# Fitting a Minibinder to the R-Phenyllactate Dehydratase Activator

This site on the bacterial R-phenyllactate dehydratase activator posed a problem of mixed chemistry. Nonpolar side chains lay among lysines, glutamates and exposed loop backbone, so a binder had to cover greasy surface without leaving polar groups stranded. The starting minibinder approached it with a helix and a small sheet.

Target sequence: MITCGIDVGSVSSEAVVLDRSDEKFNISAYVIAPTGGDSQEAARNVFEEALARSGFSRQDIGSIVATGYGRLNIPFATKNITEISCHARGVINFFPDTKTVIDIGGQDSKVIKLDSKGSPADFLMNDKCAAGTGRFLEVMAKALDIKLTDFAFIFNSTREKVDISSTCTVFAESEIVSLIGHGIEKNRIVKGLVYSITDRIVSMVERIGLEEPVCMTGGVAKNAAVLKALEERLKLKISVPAEPQITGALGAALLG

Starting binder: QDPDAKLIEAFEGDNGFKAYLYSSDGEYIIPVKDPNGRVFVAIFANEEDAKSRIEFLKYISER

All structures and binding outcomes here were computed predictions, not measurements. Each step made substitutions in the current lead, the best binder up to that point.

## 1. Glu27→His/Ile60→Arg

Binder Glu27 had no steady target contact, while Ile60, on the helix, grazed target Leu227, Val240, Pro241 and Ala242. The pair's predicted affinity trailed the current lead's by far. No reliable pose emerged. A charge in that nonpolar patch may have been costly, but neither substitution was tested alone.

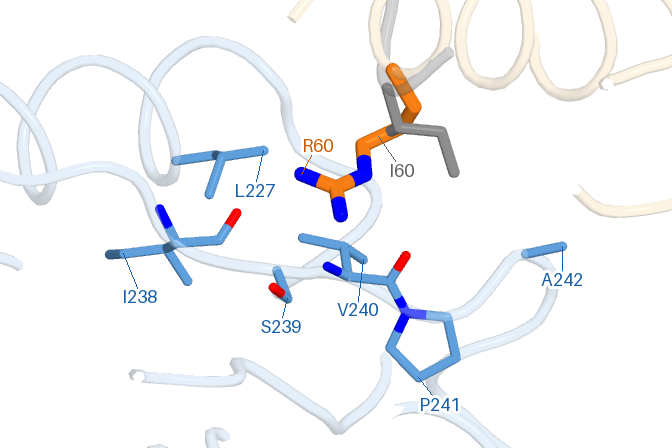
Ile60→Arg overlaid on the earlier pose near target Leu227 and Val240, with the old side chain gray, the new orange and target residues blue. These views use one predicted model apiece and draw its polar contacts as dashes; only those that persist from model to model count as bonds in the text.

## 2. Glu27→Lys/Ala42→Glu

In the binder's sheet, Glu27 lacked a target partner and Ala42 brushed target Tyr30. The prediction was reduced binding. The complex could not be placed with confidence, leaving the cause unresolved.

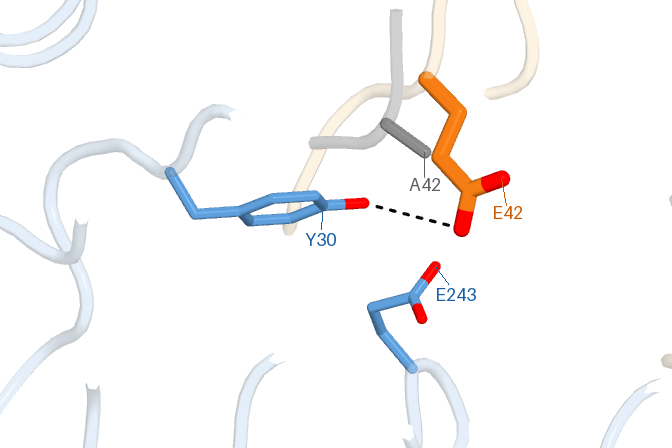
Ala42→Glu beside target Tyr30 and Glu243.

## 3. Asp34→Ile

Binder Asp34, on the third strand, lightly touched target Phe94. In silico, affinity declined relative to the current lead. No dependable pose resulted, and so faint a contact did not explain the loss.

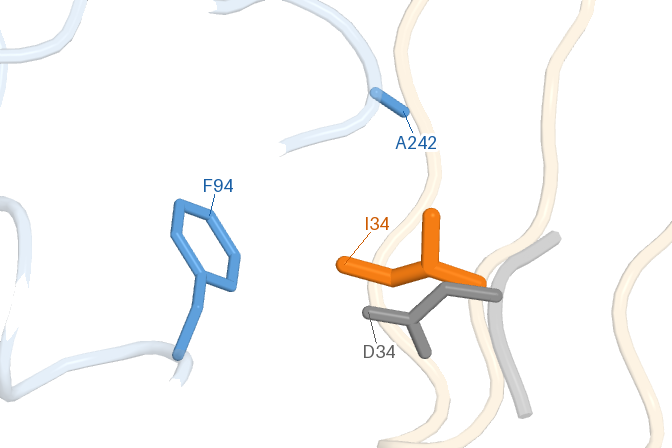
Asp34→Ile with target Phe94 and Ala242.

## 4. Val39→Ala/Phe40→Leu

On the binder's fourth strand, Val39 grazed target Ile27, and Phe40 lay against target Ile27, Tyr30, Ala242 and Glu243. Modelled affinity exceeded that of the current lead, and both substitutions were carried forward.

Ala39 still grazed Ile27, Leu40 kept only Tyr30, and binder Arg53 stopped packing against target Glu243. Smaller side chains may have let the strand sit more comfortably, though neither could be credited separately.

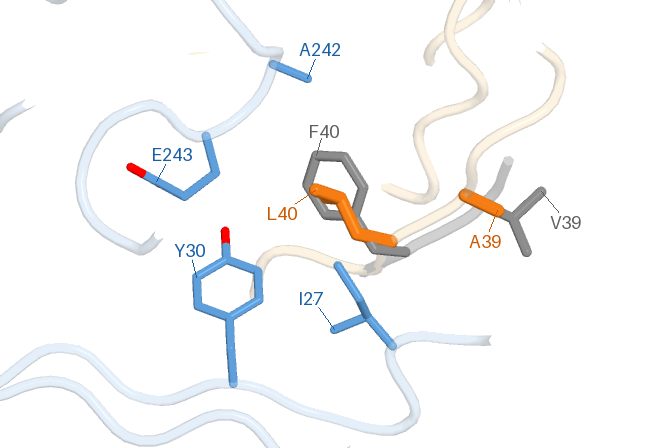
Val39→Ala/Phe40→Leu with target Ile27, Tyr30, Ala242 and Glu243.

## 5. Asp14→Pro

Asp14 occupied a binder loop with no lasting target contact. Proline was predicted to leave binding about the same and was not kept. It too found no partner, which probably explained the tolerance.

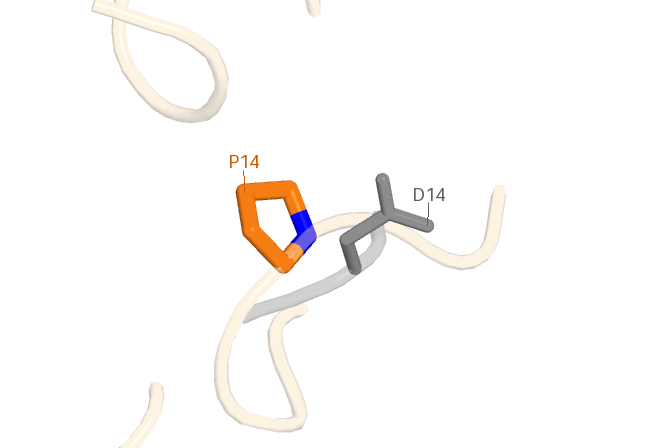
Asp14→Pro, with no target residue nearby.

## 6. Phe56→Glu/Arg63→Met

Binder Phe56 rested on target Ala221 and Lys222. The binder's terminal Arg63 lay against target Leu227, formed a salt bridge with Glu231 and made backbone-mediated hydrogen bonds with Lys237 and Ile238. Computed affinity fell far below the current lead's. No trustworthy pose remained; lost aromatic packing, the lost ion pair or both could have been responsible.

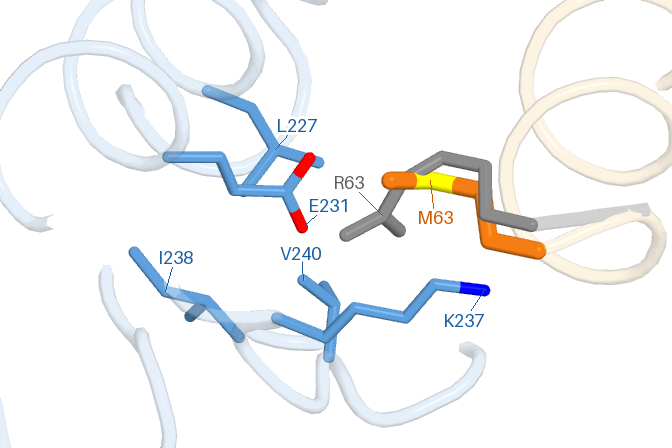
Arg63→Met overlaid on the earlier pose near target Leu227, Glu231, Lys237 and Ile238.

## 7. Arg53→Tyr/Ile60→Phe

On the binder's helix, Arg53 paired with target Glu243 close to the like charge of Lys222, while Ile60 rested on target Val240. The affinity expected of the pair trailed the current lead's by a wide margin. Without a credible pose, this step could not distinguish the effects of the two new rings.

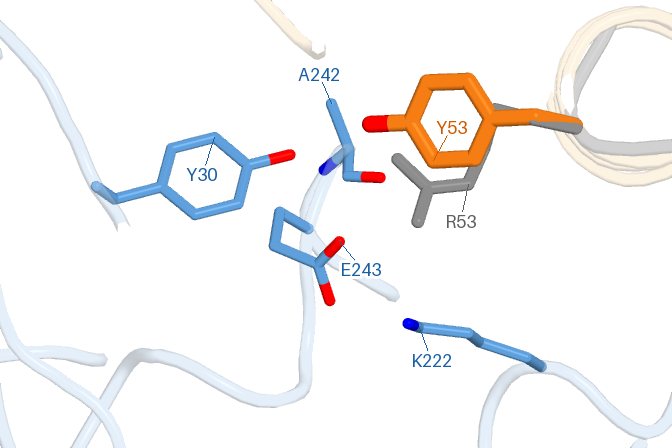
Arg53→Tyr overlaid on the earlier pose near target Lys222, Ala242 and Glu243.

## 8. Ala42→Lys/Ser52→Lys

Binder Ala42 and Ser52 made glancing contact with target Tyr30 and Thr149, respectively. The prediction was sharply reduced binding. The pose was uncertain, but long cationic chains may have been hard to accommodate where small residues had sat.

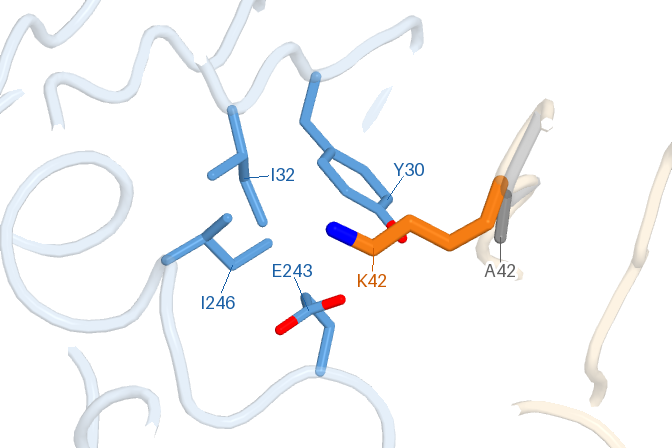
Ala42→Lys overlaid on the earlier pose near target Tyr30, Ile32 and Glu243.

## 9. Tyr59→Trp

Binder Tyr59 leaned on Ala224 and Leu227 in a target helix. In silico, affinity declined relative to the current lead. Tryptophan kept both contacts and binder Arg53 regained packing against target Glu243, but binder Ile60 lost its packing on target Val240. The larger ring plausibly nudged the binder's helix out of place.

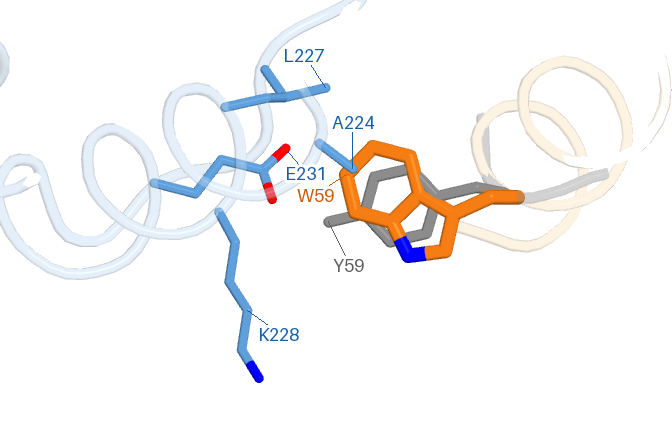
Tyr59→Trp beside target Ala224 and Leu227.

## 10. Ile43→Val/Tyr59→Phe

Binder Ile43 touched the target's own Arg53, and binder Tyr59 covered target Ala224 and Leu227. Predicted affinity roughly equalled that of the current lead, which was retained. Those contacts persisted, and Phe59 also reached target Lys228, suggesting that the tyrosine hydroxyl was dispensable.

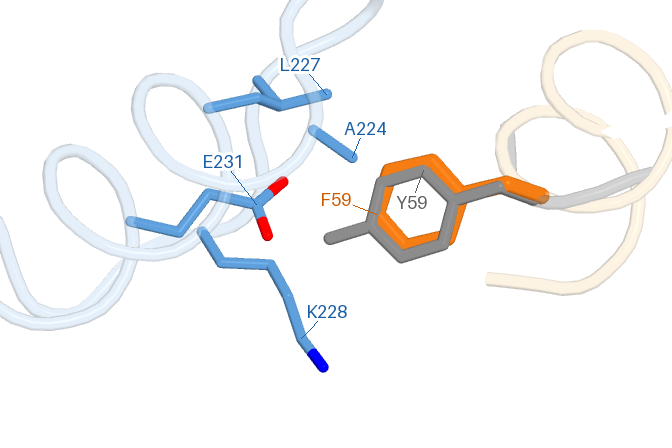
Tyr59→Phe with target Ala224, Leu227 and Lys228.

## 11. Arg53→Tyr

Binder Arg53 held its salt bridge to target Glu243 while lying near positively charged target Lys222. The substitution was predicted to enhance binding greatly and was carried forward.

Tyr53 packed against Lys222 and hydrogen-bonded to the backbone of target Ala242. Binder Ala39 gained hydrogen bonds from its backbone to target Asn26 and the backbone of Ile27, and binder Leu40 now met Ile27, although binder Phe56 left target Ala221. Exchanging repulsion for neutral packing probably outweighed the lost salt bridge. By comparison, the loss in step 7 pointed to Ile60→Phe, at least alongside this tyrosine.

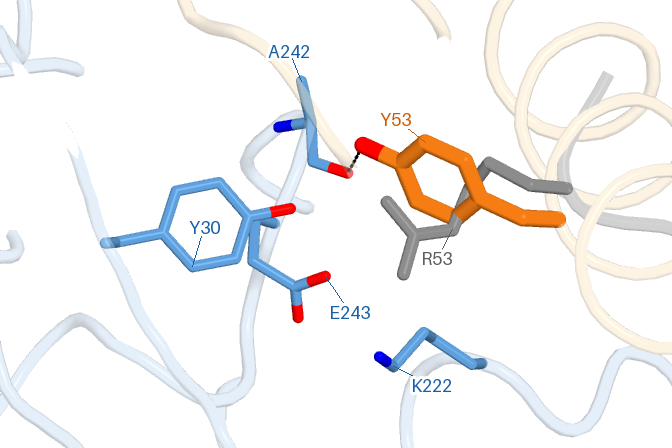
Arg53→Tyr among target Tyr30, Lys222, Ala242 and Glu243.

## 12. Phe17→Val/Phe56→Asn

Binder Phe17, on the second strand, contacted target Ala242, while binder Phe56 now lay across target Lys222, Val240 and Pro244. Computed affinity declined steeply relative to the current lead. No reliable pose was found. Lost nonpolar coverage was a likely cause, though each ring's share was unknown.

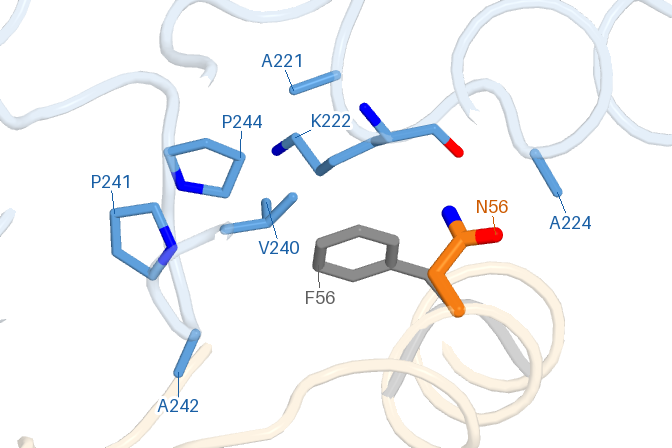
Phe56→Asn overlaid on the earlier pose near target Lys222, Val240 and Pro244.

## 13. Arg38→Ile/Val41→Thr

On the binder's fourth strand, Arg38 lay against target Phe94 and hydrogen-bonded to the backbone of Asn93, while Val41 skimmed target Tyr30. Modelled affinity exceeded the current lead's, and both substitutions were kept.

Ile38 retained the Phe94 packing without the hydrogen bond, and Thr41 still skimmed Tyr30. Binder Asn36 gained a hydrogen bond to the Phe94 backbone; binder Arg63 lost packing against target Glu231 but kept the salt bridge. A compact hydrophobe may have suited Phe94 better, although its contribution was not isolated.

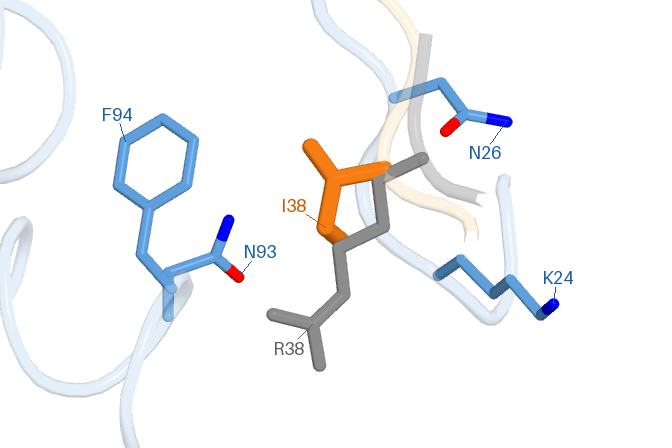
Arg38→Ile near target Asn93 and Phe94.

## 14. Ala10→Gly

Ala10, on the binder's first strand, had no consistent target partner. The prediction was essentially unchanged binding, and the lead stood. Glycine also made no steady contact, so the methyl group apparently mattered little to recognition.

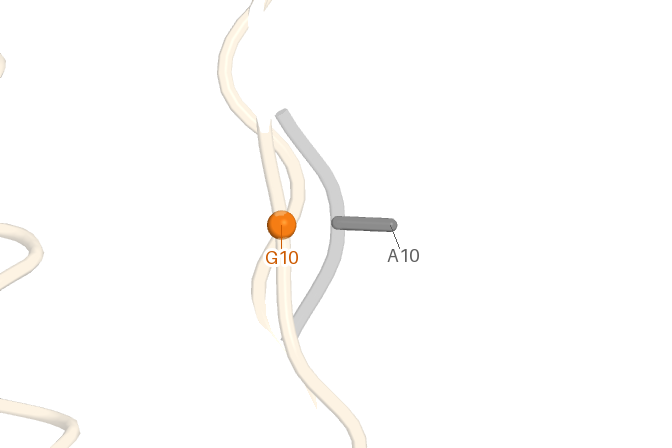
Ala10→Gly, with no target residue close enough to draw.

## 15. Pro3→Lys/Glu62→Ser

Neither Pro3, in a binder loop, nor Glu62, at the end of its helix, steadily engaged the target. In silico, affinity was on par with the current lead, and the pair was set aside. Both replacements stayed unengaged, probably making the charge shift unimportant.

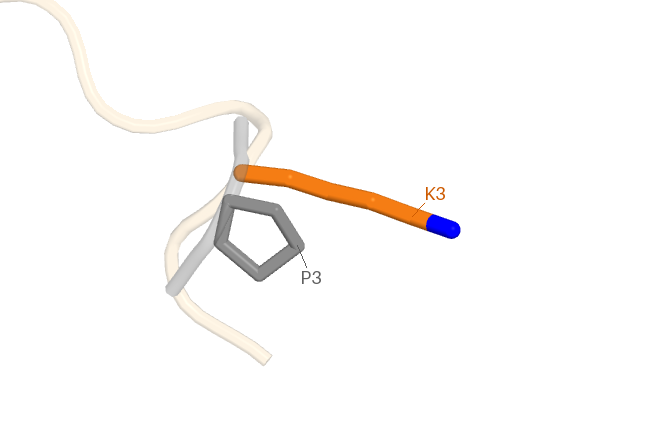
Pro3→Lys, with no target residue in range.

## 16. Asn36→Arg

From a binder loop, Asn36 hydrogen-bonded to the backbone of target Phe94. The affinity expected with arginine about equalled the current lead's, and asparagine stayed. Arginine preserved the bond and added packing against target Pro96, suggesting that either donor sufficed.

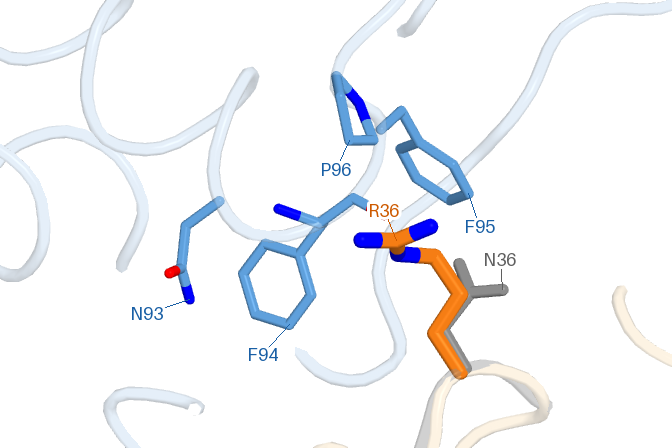
Asn36→Arg beside target Phe94 and Pro96.

## 17. Tyr53→Ile

Binder Tyr53 hydrogen-bonded to the backbone of target Ala242. Isoleucine was predicted to reduce binding severely, and no dependable pose emerged. Since it too was uncharged, removing arginine's charge seemed insufficient to explain step 11; tyrosine's reach, ring or hydroxyl probably mattered as well.

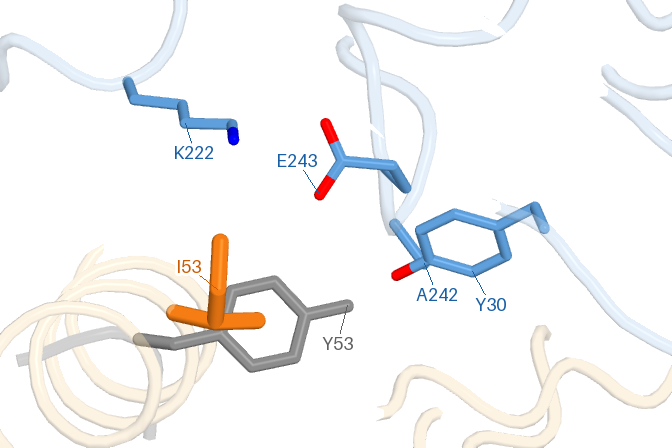
Tyr53→Ile near target Lys222, Ala242 and Glu243.

## 18. Lys51→Arg

Lys51, on the binder's helix, made no stable target contact. Computed affinity was on par with the current lead, which was retained. Arginine kept the charge and likewise found no partner, consistent with a position outside the interface.

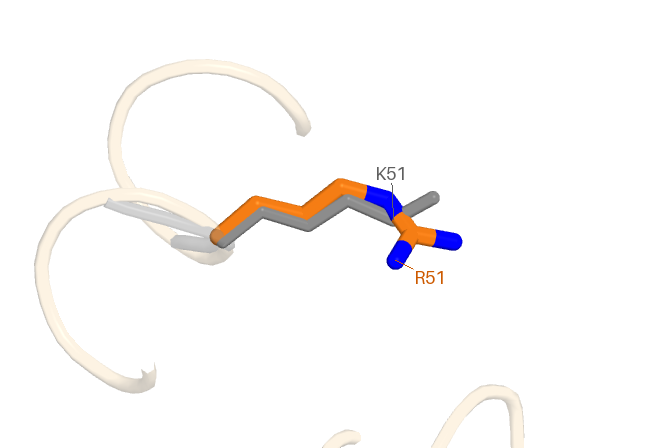
Lys51→Arg, with no target residue nearby.

## The resulting design and the site's preferences

The best design came from step 13 and carried Arg38→Ile/Val39→Ala/Phe40→Leu/Val41→Thr/Arg53→Tyr. Its predicted binding was far better than the starting binder's, and its interface was modelled with confidence.

Final binder: QDPDAKLIEAFEGDNGFKAYLYSSDGEYIIPVKDPNGIALTAIFANEEDAKSYIEFLKYISER

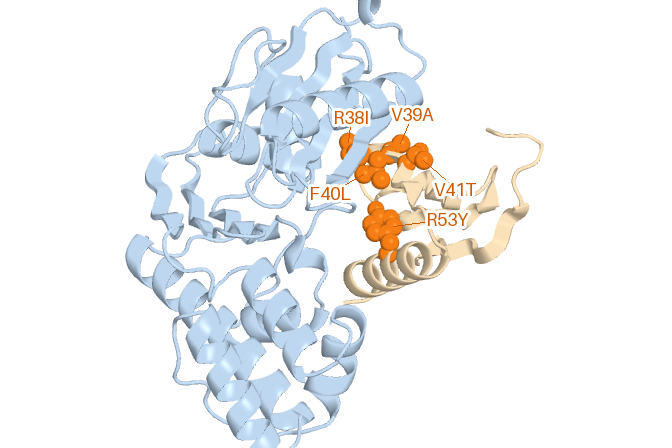
The final complex, with the target pale blue, the binder pale orange and side chains that differ from the start as orange spheres.

On the binder's helix, the predictions favored tyrosine at position 53, bonding to the backbone of target Ala242, over either arginine or isoleucine. The favored nonpolar face placed binder Phe17 and Leu57 on target Ala242, Phe56 across target Lys222, Val240 and Pro244, and Ile60 on target Val240. Position 59 accepted tyrosine or phenylalanine against target Ala224 and Leu227. Binder Glu48 and Arg63 flanked this face with salt bridges to target Lys147 and Glu231, although neither was tested alone.

Along the binder's fourth strand, the predictions favored modest side chains: Ile38 on target Phe94, Ala39 with its backbone bonded to target Asn26 and Ile27, Leu40 on target Ile27 and Tyr30, and isoleucine or valine at 43 against target Arg53. A hydrogen-bond donor at binder position 36 reached the target Phe94 backbone.

The predictions disfavored isoleucine at binder position 34 and tryptophan at 59. Paired substitutions argued, less certainly, against charge or extra bulk at 42, 52 and 60, and against removing Phe17, Phe56 or Arg63. Changes confined to positions outside the interface offered no predicted gain.